Mutations in a minibinder against a bacterial winged helix-turn-helix protein

The surface covered by this 94-residue minibinder ran along a helix of the target, a bacterial winged helix-turn-helix domain-containing protein, and onto the neighboring strands. It offered polar side chains near the start of the helix, a largely nonpolar patch between helix and strands, and an arginine and an aspartate near the helix's end.

Target sequence: MTDTIGQSAGKIWQFLNDNGATSVSKISTETGLNKNDVQRALGWLAREDKISIELKNGRTESISLIE

Starting binder sequence: MPRRYSKEEAIRRVIEELKENFPEEARNVKSEEELERLLRRLAGNPFAAFTIILALLIYLEGMGGGPSPEERRAIRRIENPAQAAELFLRALEQ

Backbone model:
């Protein structure tokens, strides 16, 4: 809509930097980006080797920055 | 062995992720074979690459340990949805 995939990725990177590991749903809620845009932007960050995914409780995906 | 997803559970979560972006294409996808067909269909969709990359990362983490260093290098070199789909299809064969 108004954000490019790169702009959305920047917002998500900043959110993760400020808050640590977070779920896709919480990223969507807290950044105001819809889940489609979050998913695409996370794919962008994944290709750039900027994020990893962890299981919390063995079942919940948690997204964090690689650093 | 620790709490990893079974392959079936990992596939289900991938399908859920793909359905968020491609609800029509993923509508009836439930099995590994149907996921493979979906990936081949998405290989021709110019907007699918990044969603496929995220789905691959979810799959690899669910199967244990996330992408290997070699897989991370391959992911970084993806430039189109066909390459993303091919990499995911290779991962499913394991």
């Amino acid at each position: 809509m108004t954000d490019t995939i790169g702009q959305s990725a920047g917002k998500i990177w900043q959110f993760l930097n400020d808050n640590g590991a977070t779920s896709v749903s919480k990223i969507s809620t807290e950044t105001g980006l819809n889940k489609n845009d979050v998913q695409r932007a996370l794919g962008w960050l994944a290709r750039e080797d900027k994020i990893s995914i962890e299981l919390k409780n063995g079942r919940t995906e948690s997204i964090s920055l690689i650093e | 062995m620790p709490r990893r997803y079974s392959k079936e559970e990992a596939i289900r979560r991938v399908i859920e992720e793909l359905k968020e972006n491609f609800p029509e294409e993923a509508r009836n996808v439930k099995s590994e074979e149907e996921l493979e067909r979906l990936l081949r269909r998405l290989a021709g969709n110019p907007f699918a690459a990044f969603t496929i990359i995220l789905a691959l990362l979810i799959y690899l983490e669910g199967m244990g340990g996330g992408p290997s260093p070699e897989e991370r290098r391959a992911i970084r070199r993806i430039e189109n949805p066909a390459q993303a789909a091919e990499l995911f299809l290779r991962a499913l064969e394991q």

All structures and binding changes described here were predicted by computation, and none was measured. Each design was compared with the parent sequence, the best one up to that point, and its mutations were carried forward only where stated.

The first design, E20M+N21M+F50D+R72K, was predicted to bind far more weakly than the starting sequence. No reliable complex emerged. Binder F50 had rested against target I5, R40, G43, W44 and R47, and binder N21 had hydrogen-bonded to target Q39. Trading an aromatic ring for a small charged group was probably costly, and methionine lacks asparagine's amide, but no single mutation could be blamed.

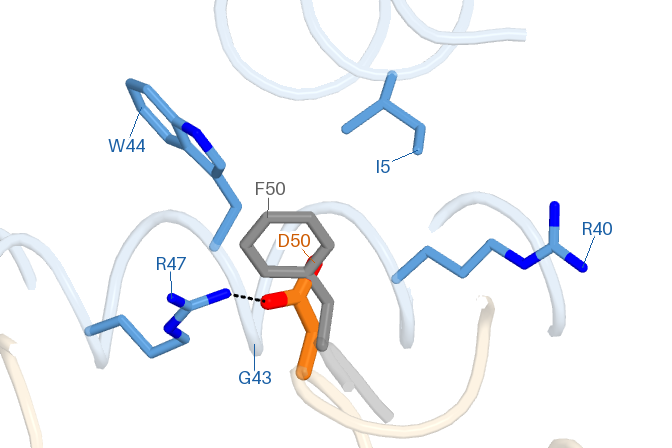
Binder F50D beside target I5, R40, G43, W44 and R47, with the old side chain gray, the new one orange and target residues blue. Each close-up shows one of several predicted models, with close polar atoms joined by dashes; some don't hold up in repeat predictions, and the text doesn't count them.

I53V+L57V+R72E+R76S also gave much weaker predicted binding, with no dependable placement on the target. Binder R72 and R76 had formed salt bridges with target D49, which glutamate would tend to repel. The valines also shortened binder side chains that had met target R47 and I53, so charge and packing effects could not be separated.

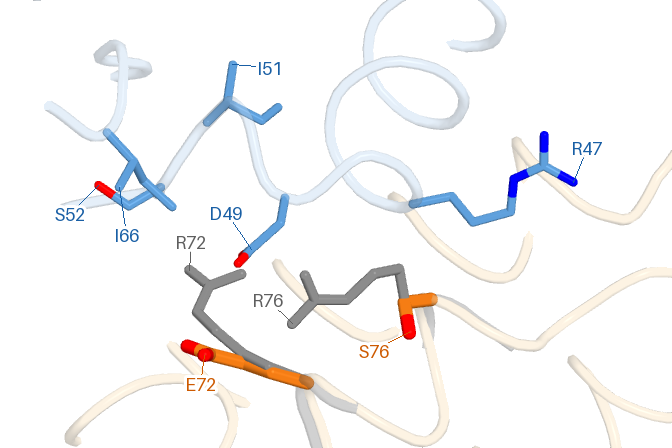
Binder R76S and R72E, overlaid on the parent's pose, near target R47, D49 and I66.

With M1G, the binder was predicted to bind far more weakly. Neither residue at this terminal position kept steady contact with the target, so the contacts did not explain the result.

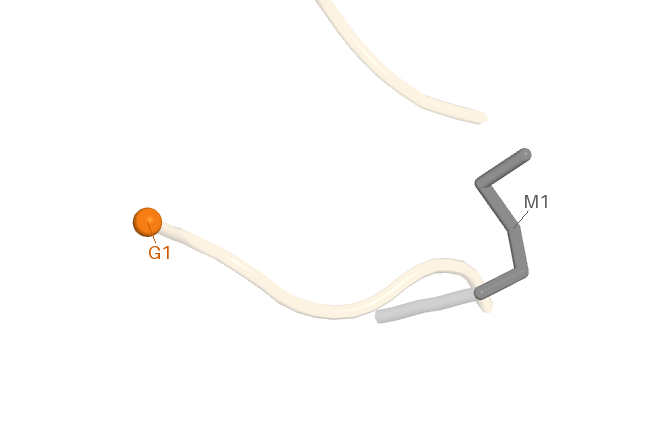
Binder M1G, with the old binder overlaid on the new pose and no target residue close enough to draw.

R13I was predicted to bind more tightly and became the parent sequence. In binder helix 1, arginine had formed a salt bridge with target E61 and a hydrogen bond to the backbone of target R59. Isoleucine instead lay against target G58, while binder I58 gained contact with target L55. Exposed polar interactions compete with water, so a compact nonpolar contact may have suited this target loop better.

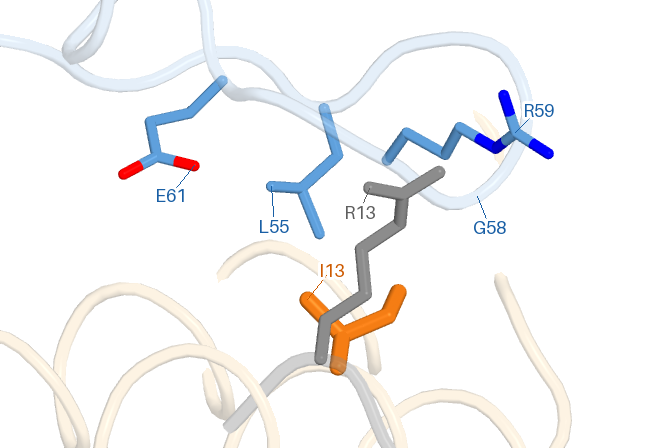
Binder R13I with target L55, G58, R59 and E61.

Predicted binding became far weaker with I53G, and the complex could not be modelled with confidence. This isoleucine in binder helix 3 had covered target G43 and R47. Glycine removes that packing surface and also tends to destabilize helices, and either effect could have contributed.

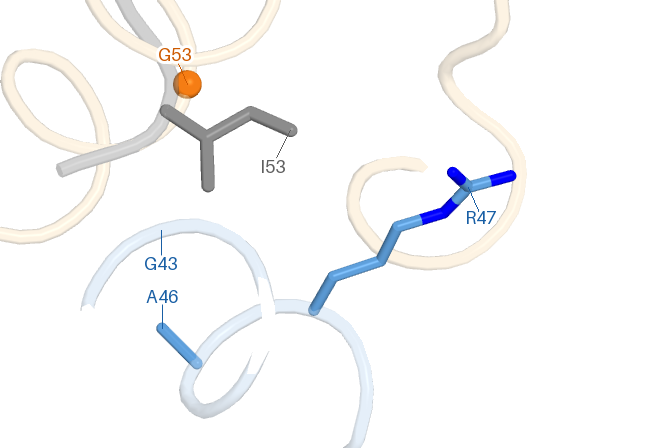
Binder I53G with target G43, A46 and R47.

L54Y left predicted binding about the same. Tyrosine, also in binder helix 3, kept leucine's contacts with target Q39 and L42, reached target I53 and hydrogen-bonded to target E61. The cost of taking its hydroxyl out of water may have offset these additions. Leucine was retained.

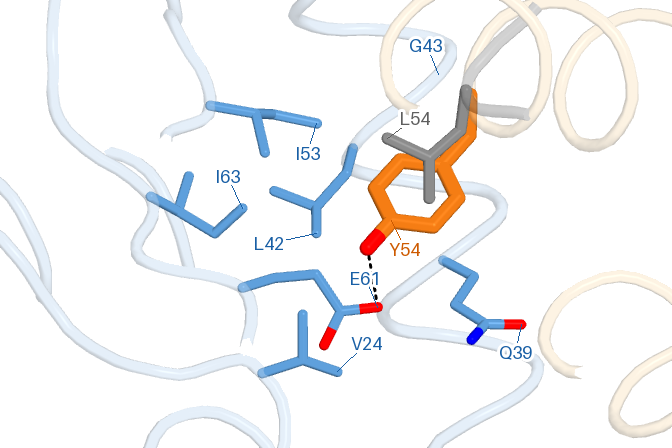
Binder L54Y with target Q39, L42, I53 and E61.

M1G, now made on the parent carrying R13I, was predicted to bind more tightly and was kept. The position still had no lasting target contact, leaving the opposite outcomes in the two backgrounds unexplained.

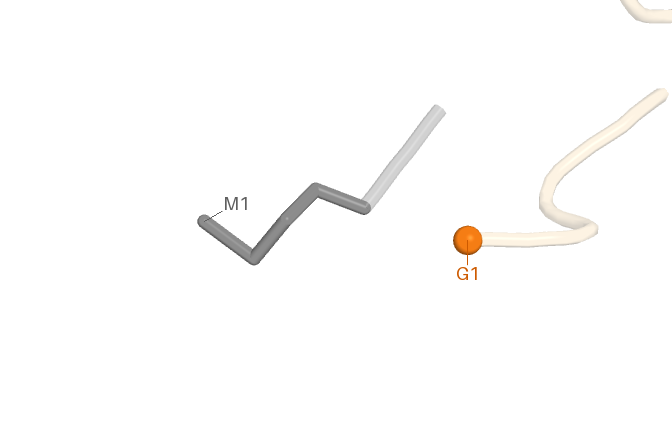
Binder M1G, with no target residue near enough to be shown.

The R72N design was expected to bind far more weakly and yielded no trustworthy complex. In this parent, R72 of binder helix 4 only grazed target D49. Losing a positive charge near that aspartate may have mattered, although so slight a contact hardly explained so large an effect.

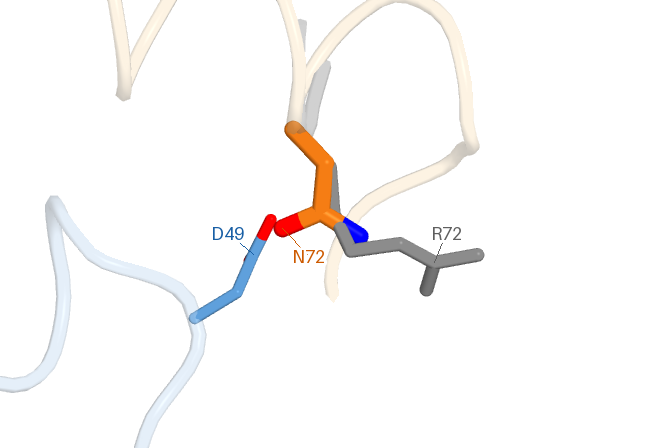
Binder R72N, overlaid on the parent's pose, with target D49.

I53V made little difference to predicted binding and was not adopted. Valine preserved the contacts with target G43 and R47. Together with the glycine result, this suggested that the position needed a nonpolar side chain but could spare a carbon.

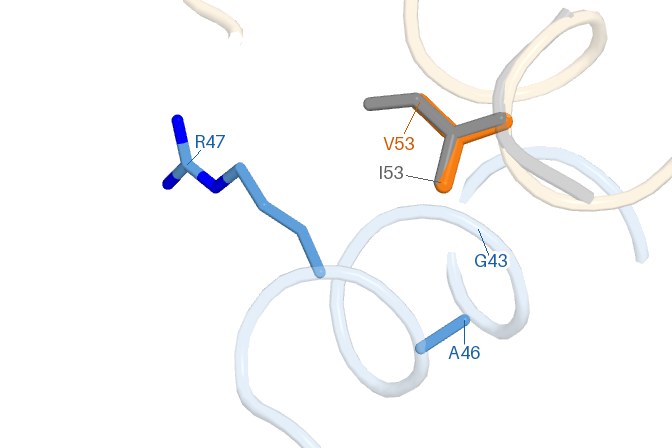
Binder I53V with target G43, A46 and R47.

E20L+F47E+G62A+E79R was predicted to bind more tightly, and all four mutations entered the parent sequence. In binder helix 1, L20 still lay against target K35 and Q39, and its backbone now hydrogen-bonded to target N36, as did binder N21. Leucine may have suited the aliphatic stems of the lysine and glutamine. Binder positions 47 and 62 still only brushed target R40 and L55, respectively, while binder R79 brought a like charge near target R47. The gain could not be assigned to any one mutation.

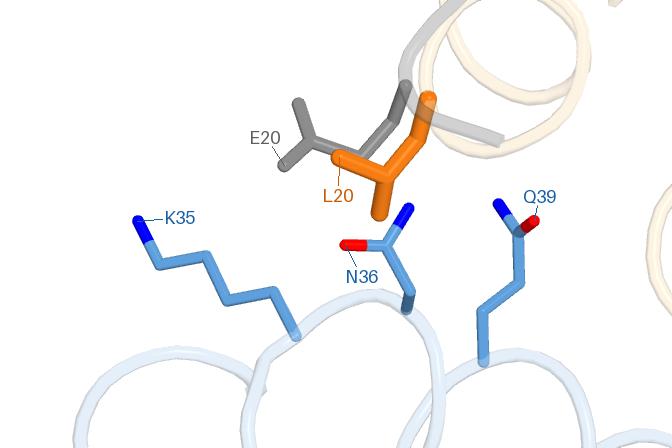
Binder E20L with target K35, N36 and Q39.

A62L led to far weaker predicted binding. In binder helix 3, leucine pressed against target L55, which alanine had scarcely reached. However, binder Y5, I53 and L57 lost their contacts with target L55, A46 and I51, respectively. The extra bulk apparently bought a local contact at the expense of the wider fit.

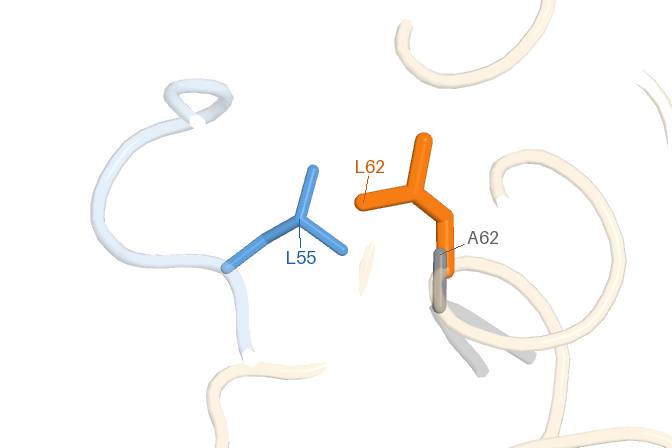
Binder A62L with target L55.

The combination E17D+L20E+R37D+L54I was computed to bind much more weakly. Binder D17 retained a hydrogen bond to target Q39 but lost the packing and backbone hydrogen bond there, and binder I54 touched target L42 but no longer Q39. Binder E20 only skimmed target K35 and N36, while binder position 37 remained out of contact. A loosened hold around target Q39 was a plausible shared cause.

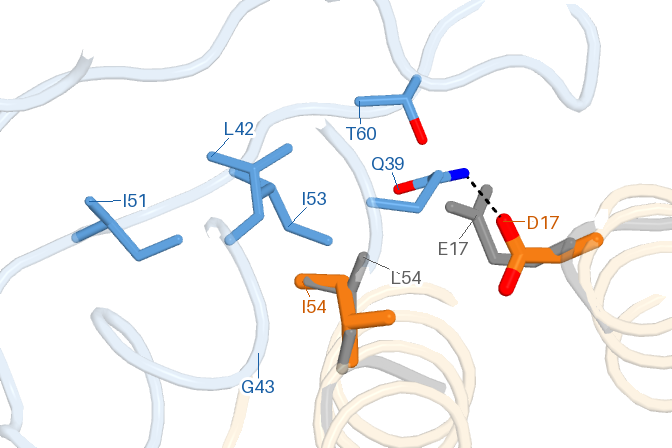
Binder L54I and E17D with target Q39, L42, I53 and T60.

For I58A, predicted binding was far weaker, and the binder's placement became uncertain. This isoleucine in binder helix 3 had contacted I53 on a target strand. Alanine was probably too short to fill that part of the nonpolar interface.

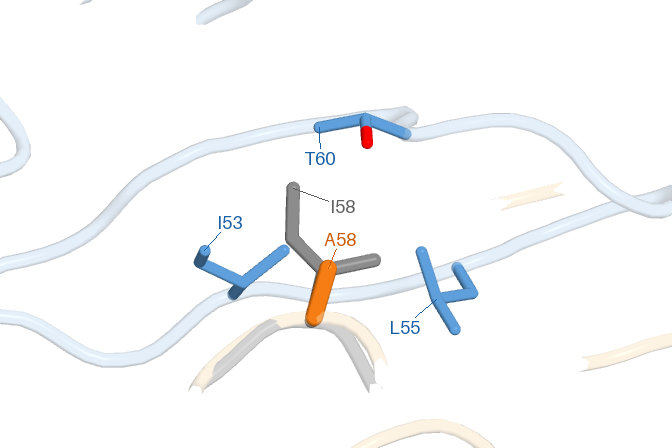
Binder I58A, overlaid on the parent's pose, with target I53, L55 and T60.

R72S was predicted to bind more weakly. In this parent, the arginine both leaned on target D49 and formed a salt bridge with it, whereas serine barely reached it. A new hydrogen bond between binder E17 and target T60 apparently did not compensate. As with asparagine, the loss of length and positive charge was a likely cause.

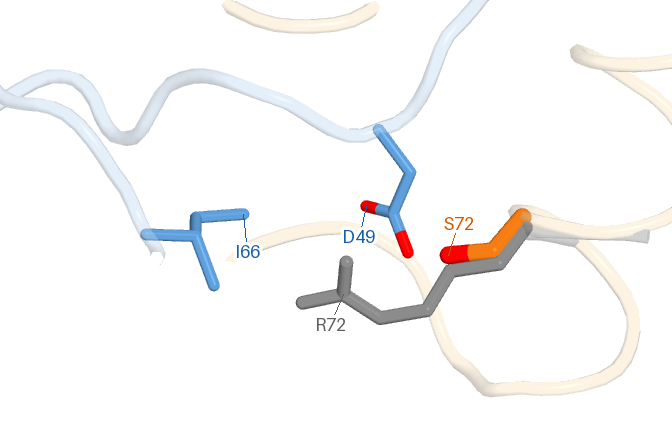
Binder R72S with target D49 and I66.

L54Q weakened predicted binding greatly and left no convincing bound arrangement. Leucine had sat against target Q39 and L42. Since tyrosine had been tolerated, the likely problem was glutamine's polar amide, placed where leucine or an aromatic ring supplied nonpolar surface.

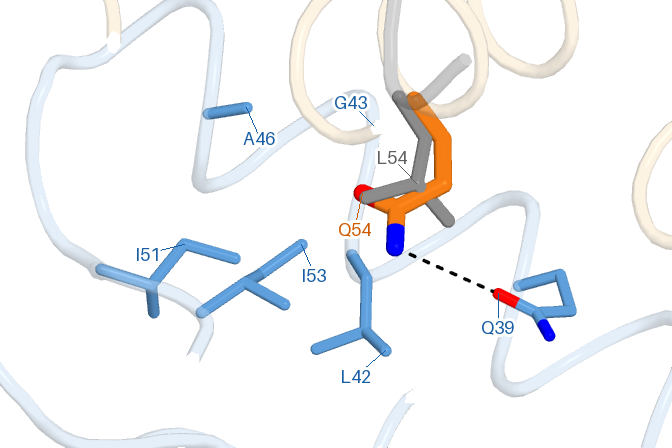
Binder L54Q with target Q39, L42, G43, A46, I51 and I53.

Y5F+N21F+E47V+I78P was predicted to bind far more weakly, again without a reliable complex. Phenylalanine could not reproduce the amide of binder N21, a residue hydrogen-bonded to target N36, Q39 and R40. Binder Y5, which had bonded to the backbone of target N57 and G58, lost its hydroxyl, and proline may have disturbed the backbone hydrogen bond between binder I78 and target R47. The individual costs remained unresolved.

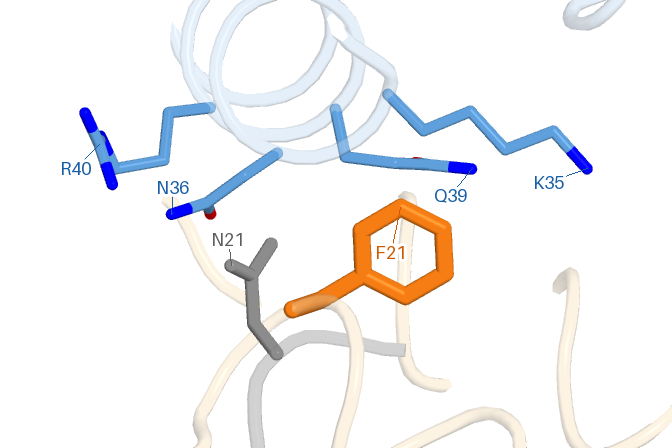
Binder N21F with target K35, N36, Q39 and R40.

The best design overall carried M1G+R13I+E20L+F47E+G62A+E79R and was predicted to bind far more tightly than the starting sequence, with a confidently modelled interface.

Final binder sequence: GPRRYSKEEAIRIVIEELKLNFPEEARNVKSEEELERLLRRLAGNPEAAFTIILALLIYLEAMGGGPSPEERRAIRRIRNPAQAAELFLRALEQ

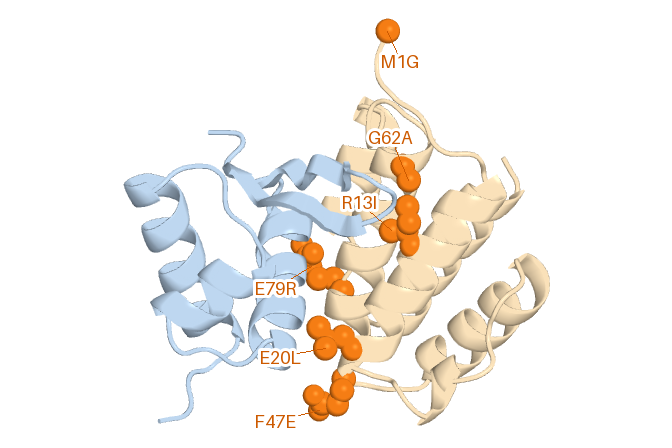
The final complex, with the target pale blue, the binder pale orange and side chains that differ from the start as orange spheres.

The predictions favored a nonpolar face on binder helix 3, made of F50, I53, L54, L57 and I58, across the target's helix and strands. Binder position 53 accepted valine and position 54 tyrosine, but glycine at 53, glutamine at 54, alanine at 58 and a bulky leucine at 62 were each strongly disfavored.

Around that face, they favored isoleucine at binder position 13 against target G58, and arginine over short neutral residues at binder position 72, which joined binder R76 opposite target D49. The best design also held the polar start of the target helix with binder E17, L20 and N21, and the loop between the target strands with binder Y5. Those residues, like binder F50, L57 and R76, were changed only in combinations, so the case for preserving their packing and polar contacts was less direct.